Student: The target is FAD assembly factor SdhE from Liberibacter: MKKNMNLQCRKIVYRCWRRGTREMDLILGSFVDHFILELSSVELTMLESIIEEDDSNLFKWFTGMEKPPEYLRTPIFKKIYDYYSNNLDRKNMLGSLQ

The starting nanobody is: QVQLQESGGGLVQAGGSLRLSCAASERISSLLLMGWYRQAPGKEREFVATIASDGDKEYADSVKGRFTISRDNAKNTVYLQMNSLKPEDTAVYYCAAVLRRGGRLYRYWGQGTQVTVSS

Backbone model:
Amino acid sequence: MKKNMNLQCRKIVYRCWRRGTREMDLILGSFVDHFILELSSVELTMLESIIEEDDSNLFKWFTGMEKPPEYLRTPIFKKIYDYYSNNLDRKNMLGSLQ
Amino acid sequence: QVQLQESGGGLVQAGGSLRLSCAASERISSLLLMGWYRQAPGKEREFVATIASDGDKEYADSVKGRFTISRDNAKNTVYLQMNSLKPEDTAVYYCAAVLRRGGRLYRYWGQGTQVTVSS
Repeated sequence: MKKNMNLQCRKIVYRCWRRGTREMDLILGSFVDHFILELSSVELTMLESIIEEDDSNLFKWFTGMEKPPEYLRTPIFKKIYDYYSNNLDRKNMLGSLQ
Repeated sequence: QVQLQESGGGLVQAGGSLRLSCAASERISSLLLMGWYRQAPGKEREFVATIASDGDKEYADSVKGRFTISRDNAKNTVYLQMNSLKPEDTAVYYCAAVLRRGGRLYRYWGQGTQVTVSS
């Protein structure tokens, strides 16, 4: 079944913008606003796995303060990391992530 | 609990091929993802390939074009066909699975199978 944005995608976008911190909203929400319609089925499923993690851990991993666990060292995680690092936050990185 | 059993590892010369198998104790059609990771001596475990329940696949850049992940729901098994093997592919290969149950995600690993590629 093909839609512009199916139920799975809508739920993912909603959950990405409903984090426990503004910083995590920005990291995950801006990514999905940009990429959600381009993600493959595998990427969407792996993204669901990522968004189940605790916000405090995700923040440390996506900001480079800690390495993510091995099972999250996947292409989709790198895509989010690179998008956040390169396009959104280079000018804001140290000042806004606290 | 999901139990994962790898097989098919071994010693092979560079340029050769191997096929790894991972049999699951639950129906693989009910698993969110299945896949392969590998760990070379002195290195951290790294992603190799994954397959979703709908058959969609993802590969690490280092193996694209050489490795193919597939599944056989009737045999409840996921395969990794490894062609054009290089000494750099030498590692313990682990099967991994993700199950969603009761709104939670559970992750499982197999015991690992050794692949050694001689030059």

Every structure and binding effect we discuss is a computational prediction, not a measurement.

The first candidate carries p.Leu32Gly in the binder's CDR1 loop, where leucine rests against target Thr45. How would its affinity compare with the starting design, our reference?

Tutor: Predicted affinity is far lower, and no reliable binding pose emerges. Glycine has no side chain and may leave the loop too flexible.

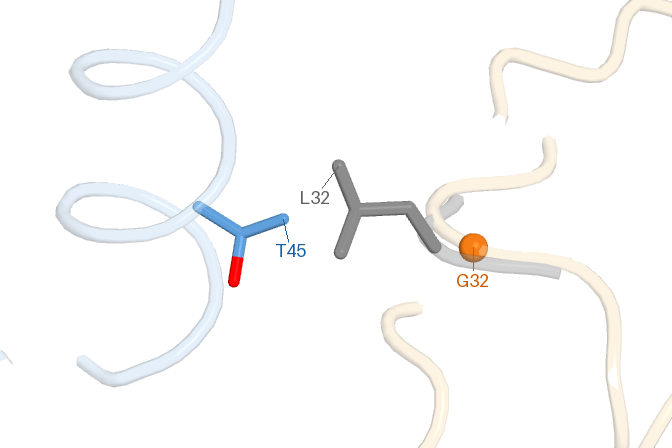
The p.Leu32Gly variant is laid onto the earlier pose near target Thr45, with the old residue gray, the new one orange and the target's residues blue. Each close-up shows one of several predicted models, with close polar atoms joined by dashes; the text goes by what most predictions agree on, which may be fewer bonds.

Student: If p.Leu32Pro replaces that same leucine, is it worth keeping?

Tutor: Yes, modelled binding improves, and this becomes the reference. Proline only grazes target Thr45, but binder Leu105 and Arg107 gain hydrogen bonds to target Glu52 and Tyr71, respectively. Its ring restricts the backbone, which may settle the loop in a useful shape.

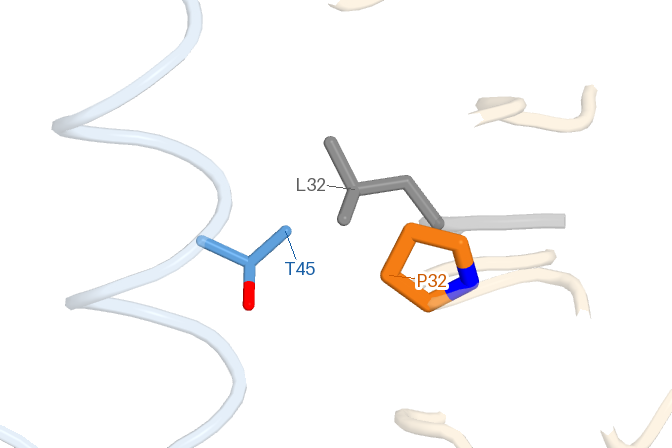
The p.Leu32Pro replacement is shown beside target Thr45.

Student: Next, p.Leu33Trp comes with p.Arg104Val. Binder Leu33 lies against target Val42, Thr45 and Met46, while Arg104 in CDR3 just brushes target Glu52. Does this candidate retain less affinity?

Tutor: Yes, it is predicted to retain far less, with no dependable pose. Tryptophan may be too bulky against that target helix, though the two replacements cannot be judged separately.

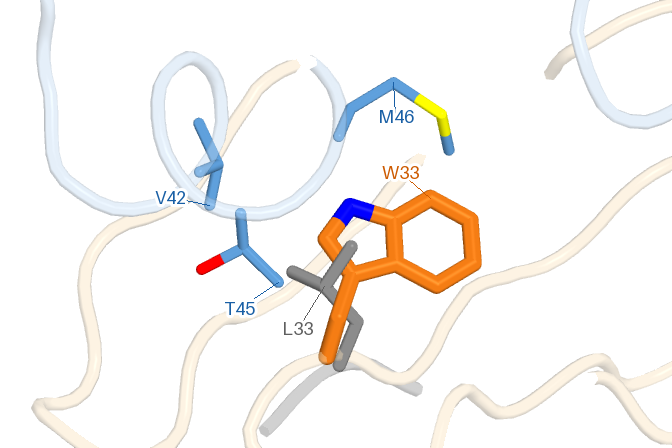
The p.Leu33Trp replacement appears with target Val42, Thr45 and Met46.

Student: Imagine only p.Arg107Ser. This CDR3 arginine forms a salt bridge with target Glu53, and both hydrogen-bonds to and leans on target Tyr71. How would affinity compare?

Tutor: It is predicted to be lower. Serine still touches target Tyr71 but loses both polar interactions, and backbone hydrogen bonds from binder Arg45 and Leu105 disappear too. Serine is probably too short to span this gap well.

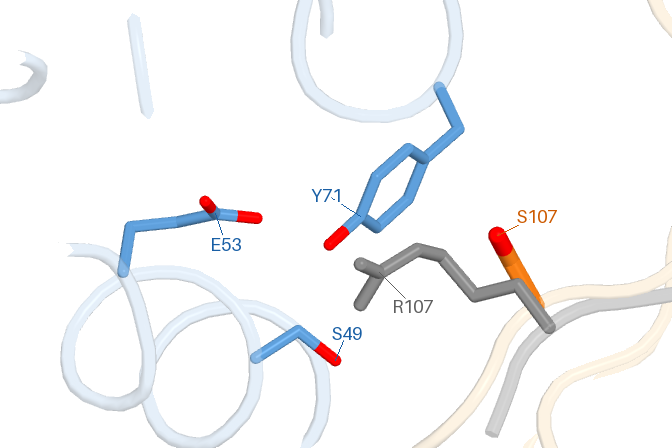
The p.Arg107Ser replacement is drawn with target Ser49, Glu53 and Tyr71.

Student: In the binder's CDR2, Ala52 sits against target Ser41. Would p.Ala52Tyr be worth adopting?

Tutor: No, computed binding declines sharply, and the binder cannot be placed with confidence. A space that suits alanine's methyl group likely has no room for an aromatic ring.

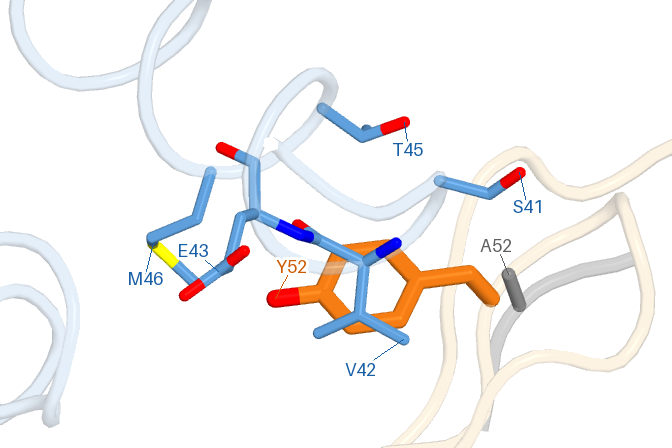
The p.Ala52Tyr variant is laid onto the earlier pose near target Ser41, Val42, Glu43, Thr45 and Met46.

Student: Binder Glu58, also in CDR2, touches target Val42 and Pro75, close to the like charge of target Glu43. Does p.Glu58Ile retain less affinity?

Tutor: No, predicted affinity is about the same, so the reference stands. Isoleucine removes the like-charge pairing and contacts target Val42, Glu43, Met46 and Pro75. That looks favorable, and the contacts do not explain the lack of gain.

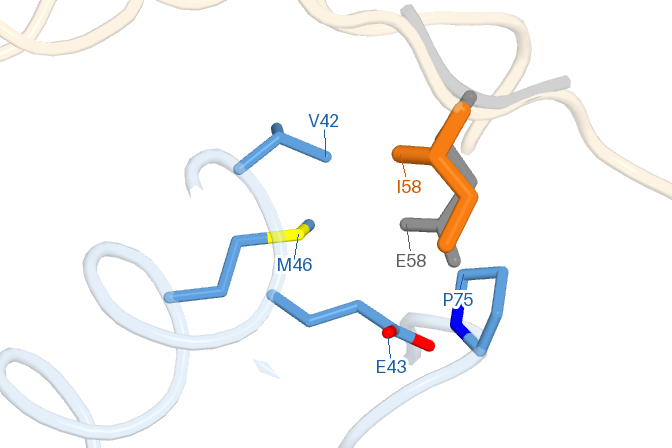
The p.Glu58Ile replacement is shown among target Val42, Glu43, Met46 and Pro75.

Student: Consider p.Leu105Thr. This CDR3 leucine lies along target Glu48, Ser49 and Glu52, and its backbone hydrogen-bonds to the last. How would affinity compare?

Tutor: Expected affinity is far lower, with no trustworthy pose. Threonine is shorter and branches near the backbone, so it probably cannot cover the helix surface as leucine does.

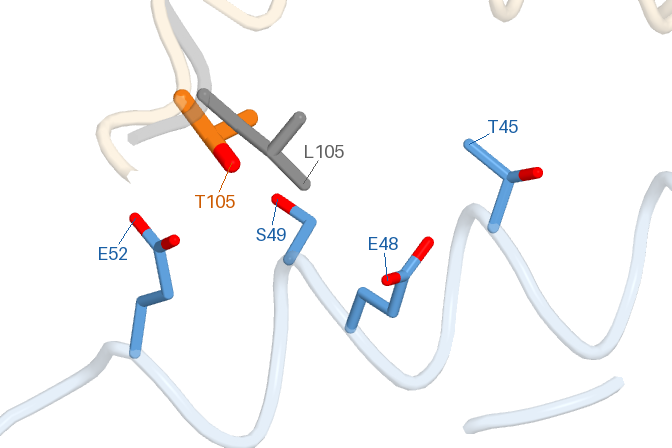
The p.Leu105Thr variant is laid onto the earlier pose beside target Thr45, Glu48, Ser49 and Glu52.

Student: Would p.Asp56Thr with p.Arg107Val be worth keeping? Asp56 in CDR2 hydrogen-bonds to target Ser40 and the backbone of target Ser41 and Val42, while binder Arg107 engages target Glu53 and Tyr71.

Tutor: No, modelled binding declines. Binder Thr56 still touches target Ser41 and Val42, and binder Val107 touches target Tyr71, but their hydrogen bonds and the salt bridge are gone. Either replacement could be responsible.

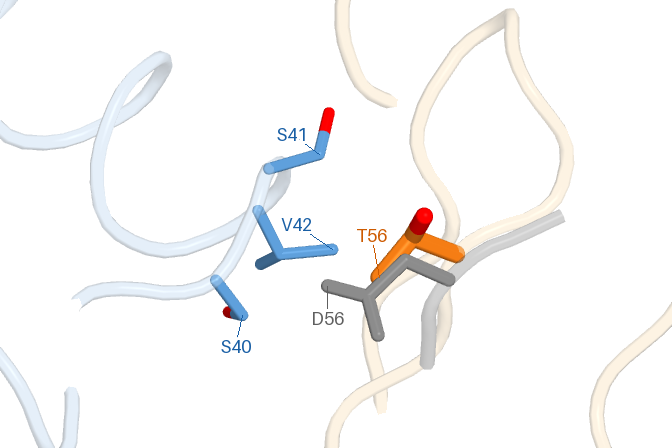
The p.Asp56Thr replacement appears with target Ser40, Ser41 and Val42.

Student: Now p.Pro32Leu comes with p.Leu33Ala. Binder Pro32 grazes target Thr45, and its neighbor Leu33 covers target Val42, Thr45 and Met46. Does this candidate retain less affinity?

Tutor: Yes, far less in the prediction, and its pose is uncertain. The starting design already has leucine at position 32, so suspicion falls on the lost hydrophobic bulk at 33, although this pair does not isolate it.

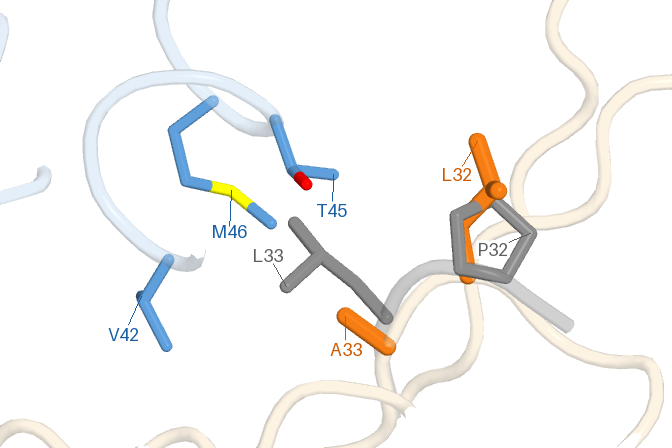
The p.Leu33Ala and p.Pro32Leu replacements are shown with target Val42, Thr45 and Met46.

Student: Imagine p.Glu58Leu, again replacing the glutamate beside target Val42, Pro75 and Glu43. How would affinity compare?

Tutor: Predicted affinity is far higher, making this the new reference. Leucine contacts those three and target Met46, while binder Thr50 also meets that methionine and binder Arg107 bonds to the backbone of target Ser49. A hydrophobic side chain suits this largely nonpolar patch. Yet isoleucine removes the same charge and touches the same residues without a gain, so leucine's shape presumably matters.

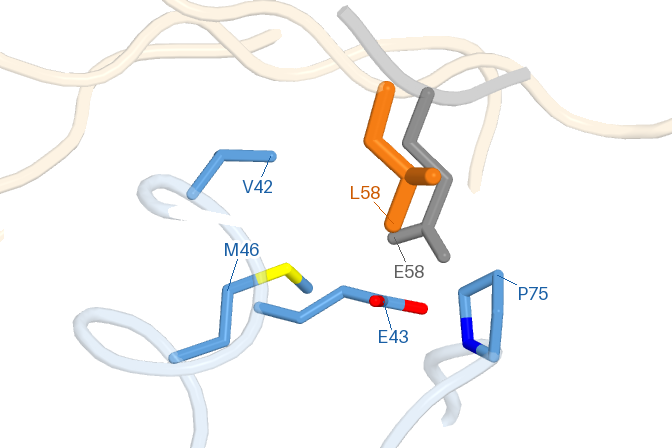
The p.Glu58Leu replacement is drawn among target Val42, Glu43, Met46 and Pro75.

Student: Binder Pro32 still hardly reaches target Thr45. Is p.Pro32Tyr worth adopting?

Tutor: Not especially; computed binding barely changes, and proline stays. Tyrosine rests on target Thr45 and hydrogen-bonds to target Glu48. However, binder Arg100 now approaches the like charge of target Arg15, and binder Leu58 loses target Val42, which may cancel the benefit.

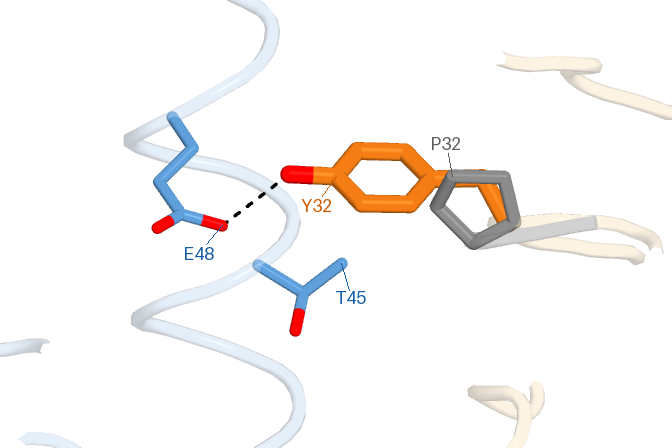
The p.Pro32Tyr replacement appears beside target Thr45 and Glu48.

Student: Ser30 in CDR1 makes no consistent target contact. Does p.Ser30Arg retain less affinity?

Tutor: No, it is expected to retain about the same, and the reference is unchanged. Arginine finds no steady partner either, so this position seems to lie outside the interface.

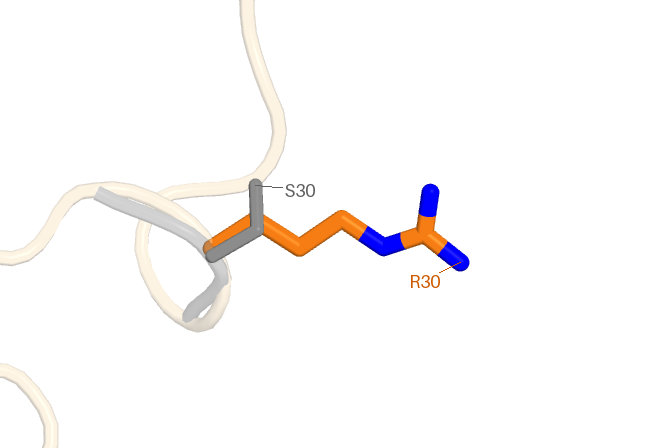
The p.Ser30Arg replacement is shown with no target residue close enough to draw.

Student: Suppose the only difference is p.Leu33Thr, where leucine currently touches target Thr45 and Met46. How would affinity compare?

Tutor: It is predicted to be far lower. Threonine keeps target Thr45 but loses Met46, and binder Arg107 loses its bond to target Ser49. A small polar residue likely fills this hydrophobic contact poorly.

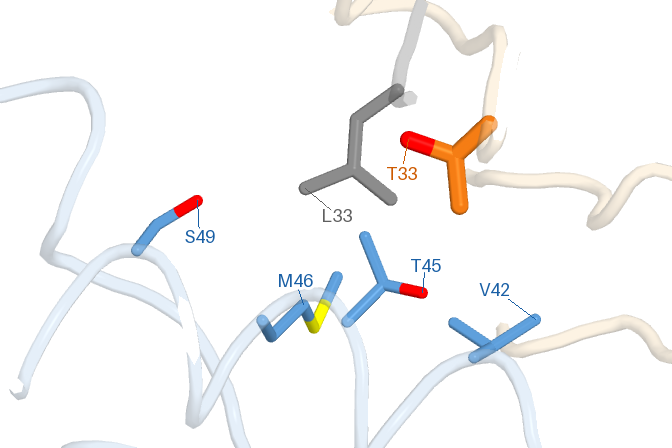
The p.Leu33Thr replacement is drawn with target Val42, Thr45, Met46 and Ser49.

Student: Asp54 in CDR2 hydrogen-bonds to target Ser41. Would p.Asp54Lys be worth keeping?

Tutor: No, modelled binding declines. Lysine only skims that serine. Unlike aspartate, its charged side chain cannot accept a hydrogen bond, which plausibly explains the loss.

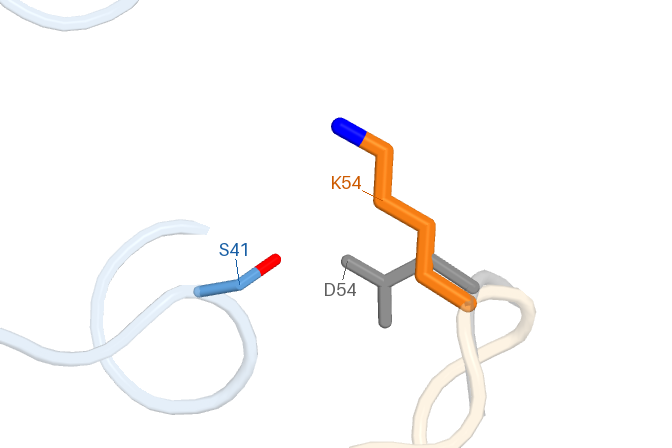
The p.Asp54Lys replacement appears next to target Ser41.

Student: Back at the binder leucine against target Thr45 and Met46, does p.Leu33Asn retain less affinity?

Tutor: Yes, predicted affinity falls steeply, and no convincing pose remains. Asparagine is near leucine in size but polar, suggesting that this position needs hydrophobic character as well as fit.

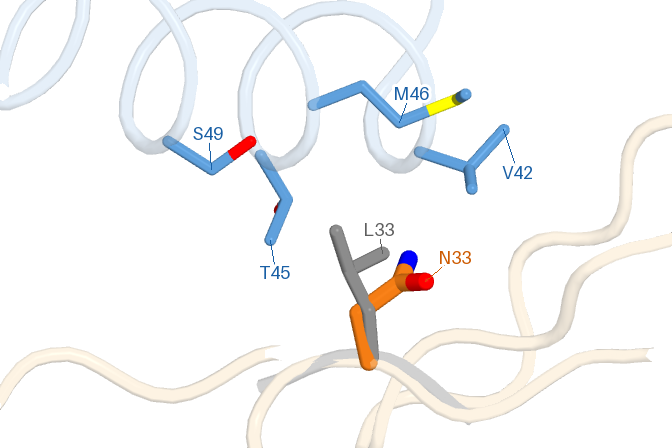
The p.Leu33Asn variant is laid onto the earlier pose near target Val42, Thr45, Met46 and Ser49.

Student: Picture p.Asp56Tyr. This binder aspartate nestles against target Ser41 and Val42 and hydrogen-bonds to their backbone. How would affinity compare?

Tutor: Computed affinity is far lower, without a reliable pose. A small carboxylate suits the exposed backbone amides at the start of a helix. Tyrosine probably gives up those bonds and crowds the site.

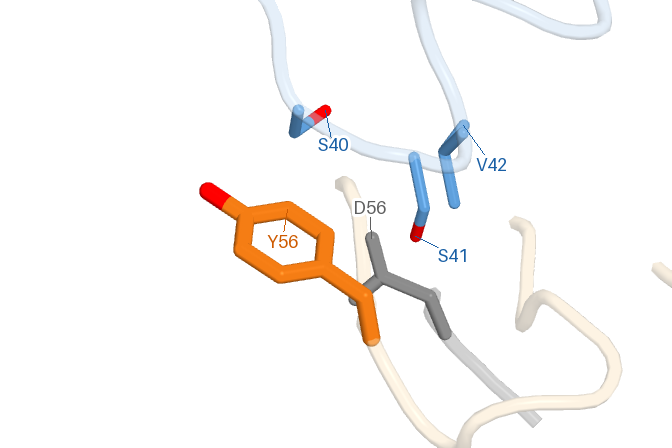
The p.Asp56Tyr replacement is shown with target Ser40, Ser41 and Val42.

Student: Would p.Pro32Ala with p.Arg107His be worth keeping? Binder Pro32 grazes target Thr45, while binder Arg107 pairs with target Glu53, bonds to the backbone of target Ser49 and leans on target Tyr71.

Tutor: Yes, predicted binding improves, and this becomes the reference. Alanine likewise only brushes target Thr45. Histidine hydrogen-bonds to target Ser49 and rests against Tyr71, without the salt bridge. In the binder's framework, Phe47 gains contact with target Met46 and Glu44 packs against target Lys67, though Tyr37 loses target Tyr71. Binder Leu33 trades target Met46 for Val42. Histidine may combine ring packing and hydrogen bonding in a way serine and valine cannot, but neither replacement can be credited alone.

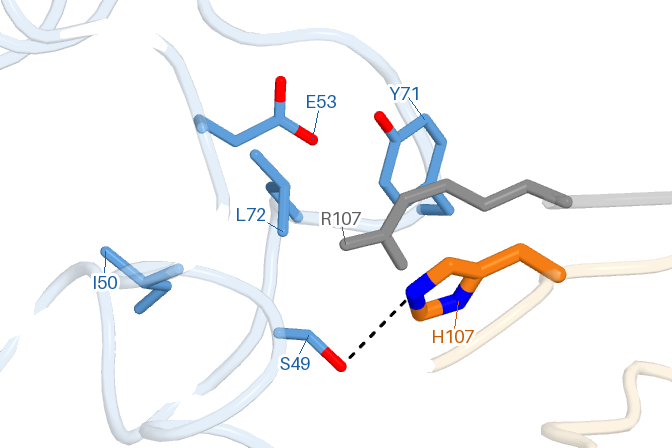
The p.Arg107His replacement is drawn with target Ser49, Ile50, Glu53, Tyr71 and Leu72.

Student: Which design comes out best overall?

Tutor: That latest reference, which differs from the start by p.Leu32Ala, p.Glu58Leu and p.Arg107His. Its predicted binding is far better than the starting design's, and its interface is modelled with confidence.

Its sequence is: QVQLQESGGGLVQAGGSLRLSCAASERISSLALMGWYRQAPGKEREFVATIASDGDKLYADSVKGRFTISRDNAKNTVYLQMNSLKPEDTAVYYCAAVLRRGGRLYHYWGQGTQVTVSS

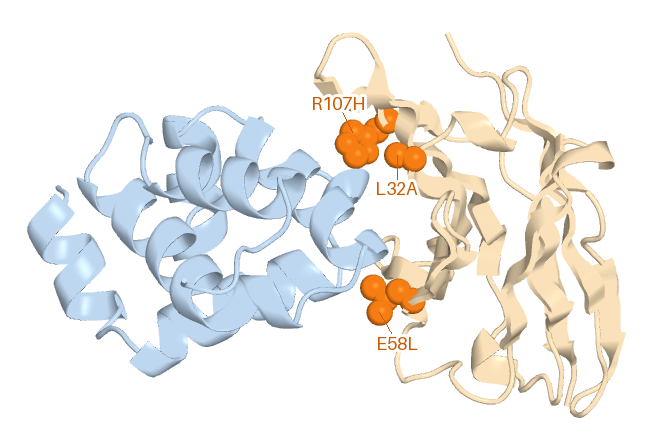
The whole final complex shows the target in pale blue and the binder in pale orange, with side chains that differ from the start as orange spheres.

Student: What does this target want from a binder?

Tutor: The predictions favor well-fitted hydrophobic side chains around target Val42, Thr45, Met46 and Pro75: leucine at binder positions 33 and 58, supported by Phe47 and Thr50. They also favor aspartates at binder positions 54 and 56 for hydrogen bonds around target Ser41, and binder Leu105 along target Glu48, Ser49 and Glu52.

Binder position 107 seems to need both packing on target Tyr71 and a polar contact, as histidine or arginine provides. Binder Trp109 also meets that tyrosine. Salt bridges link binder Glu44 to target Lys67 and Arg73, binder Arg45 to target Glu70, and binder Arg100 to target Glu48, although no candidate tests these four binder residues.

Binder position 30 tolerates arginine, and 32 accepts several residues, but not glycine. The predictions also argue against polar residues at 33, tyrosine at 52 or 56, lysine at 54, threonine at 105 and serine at 107.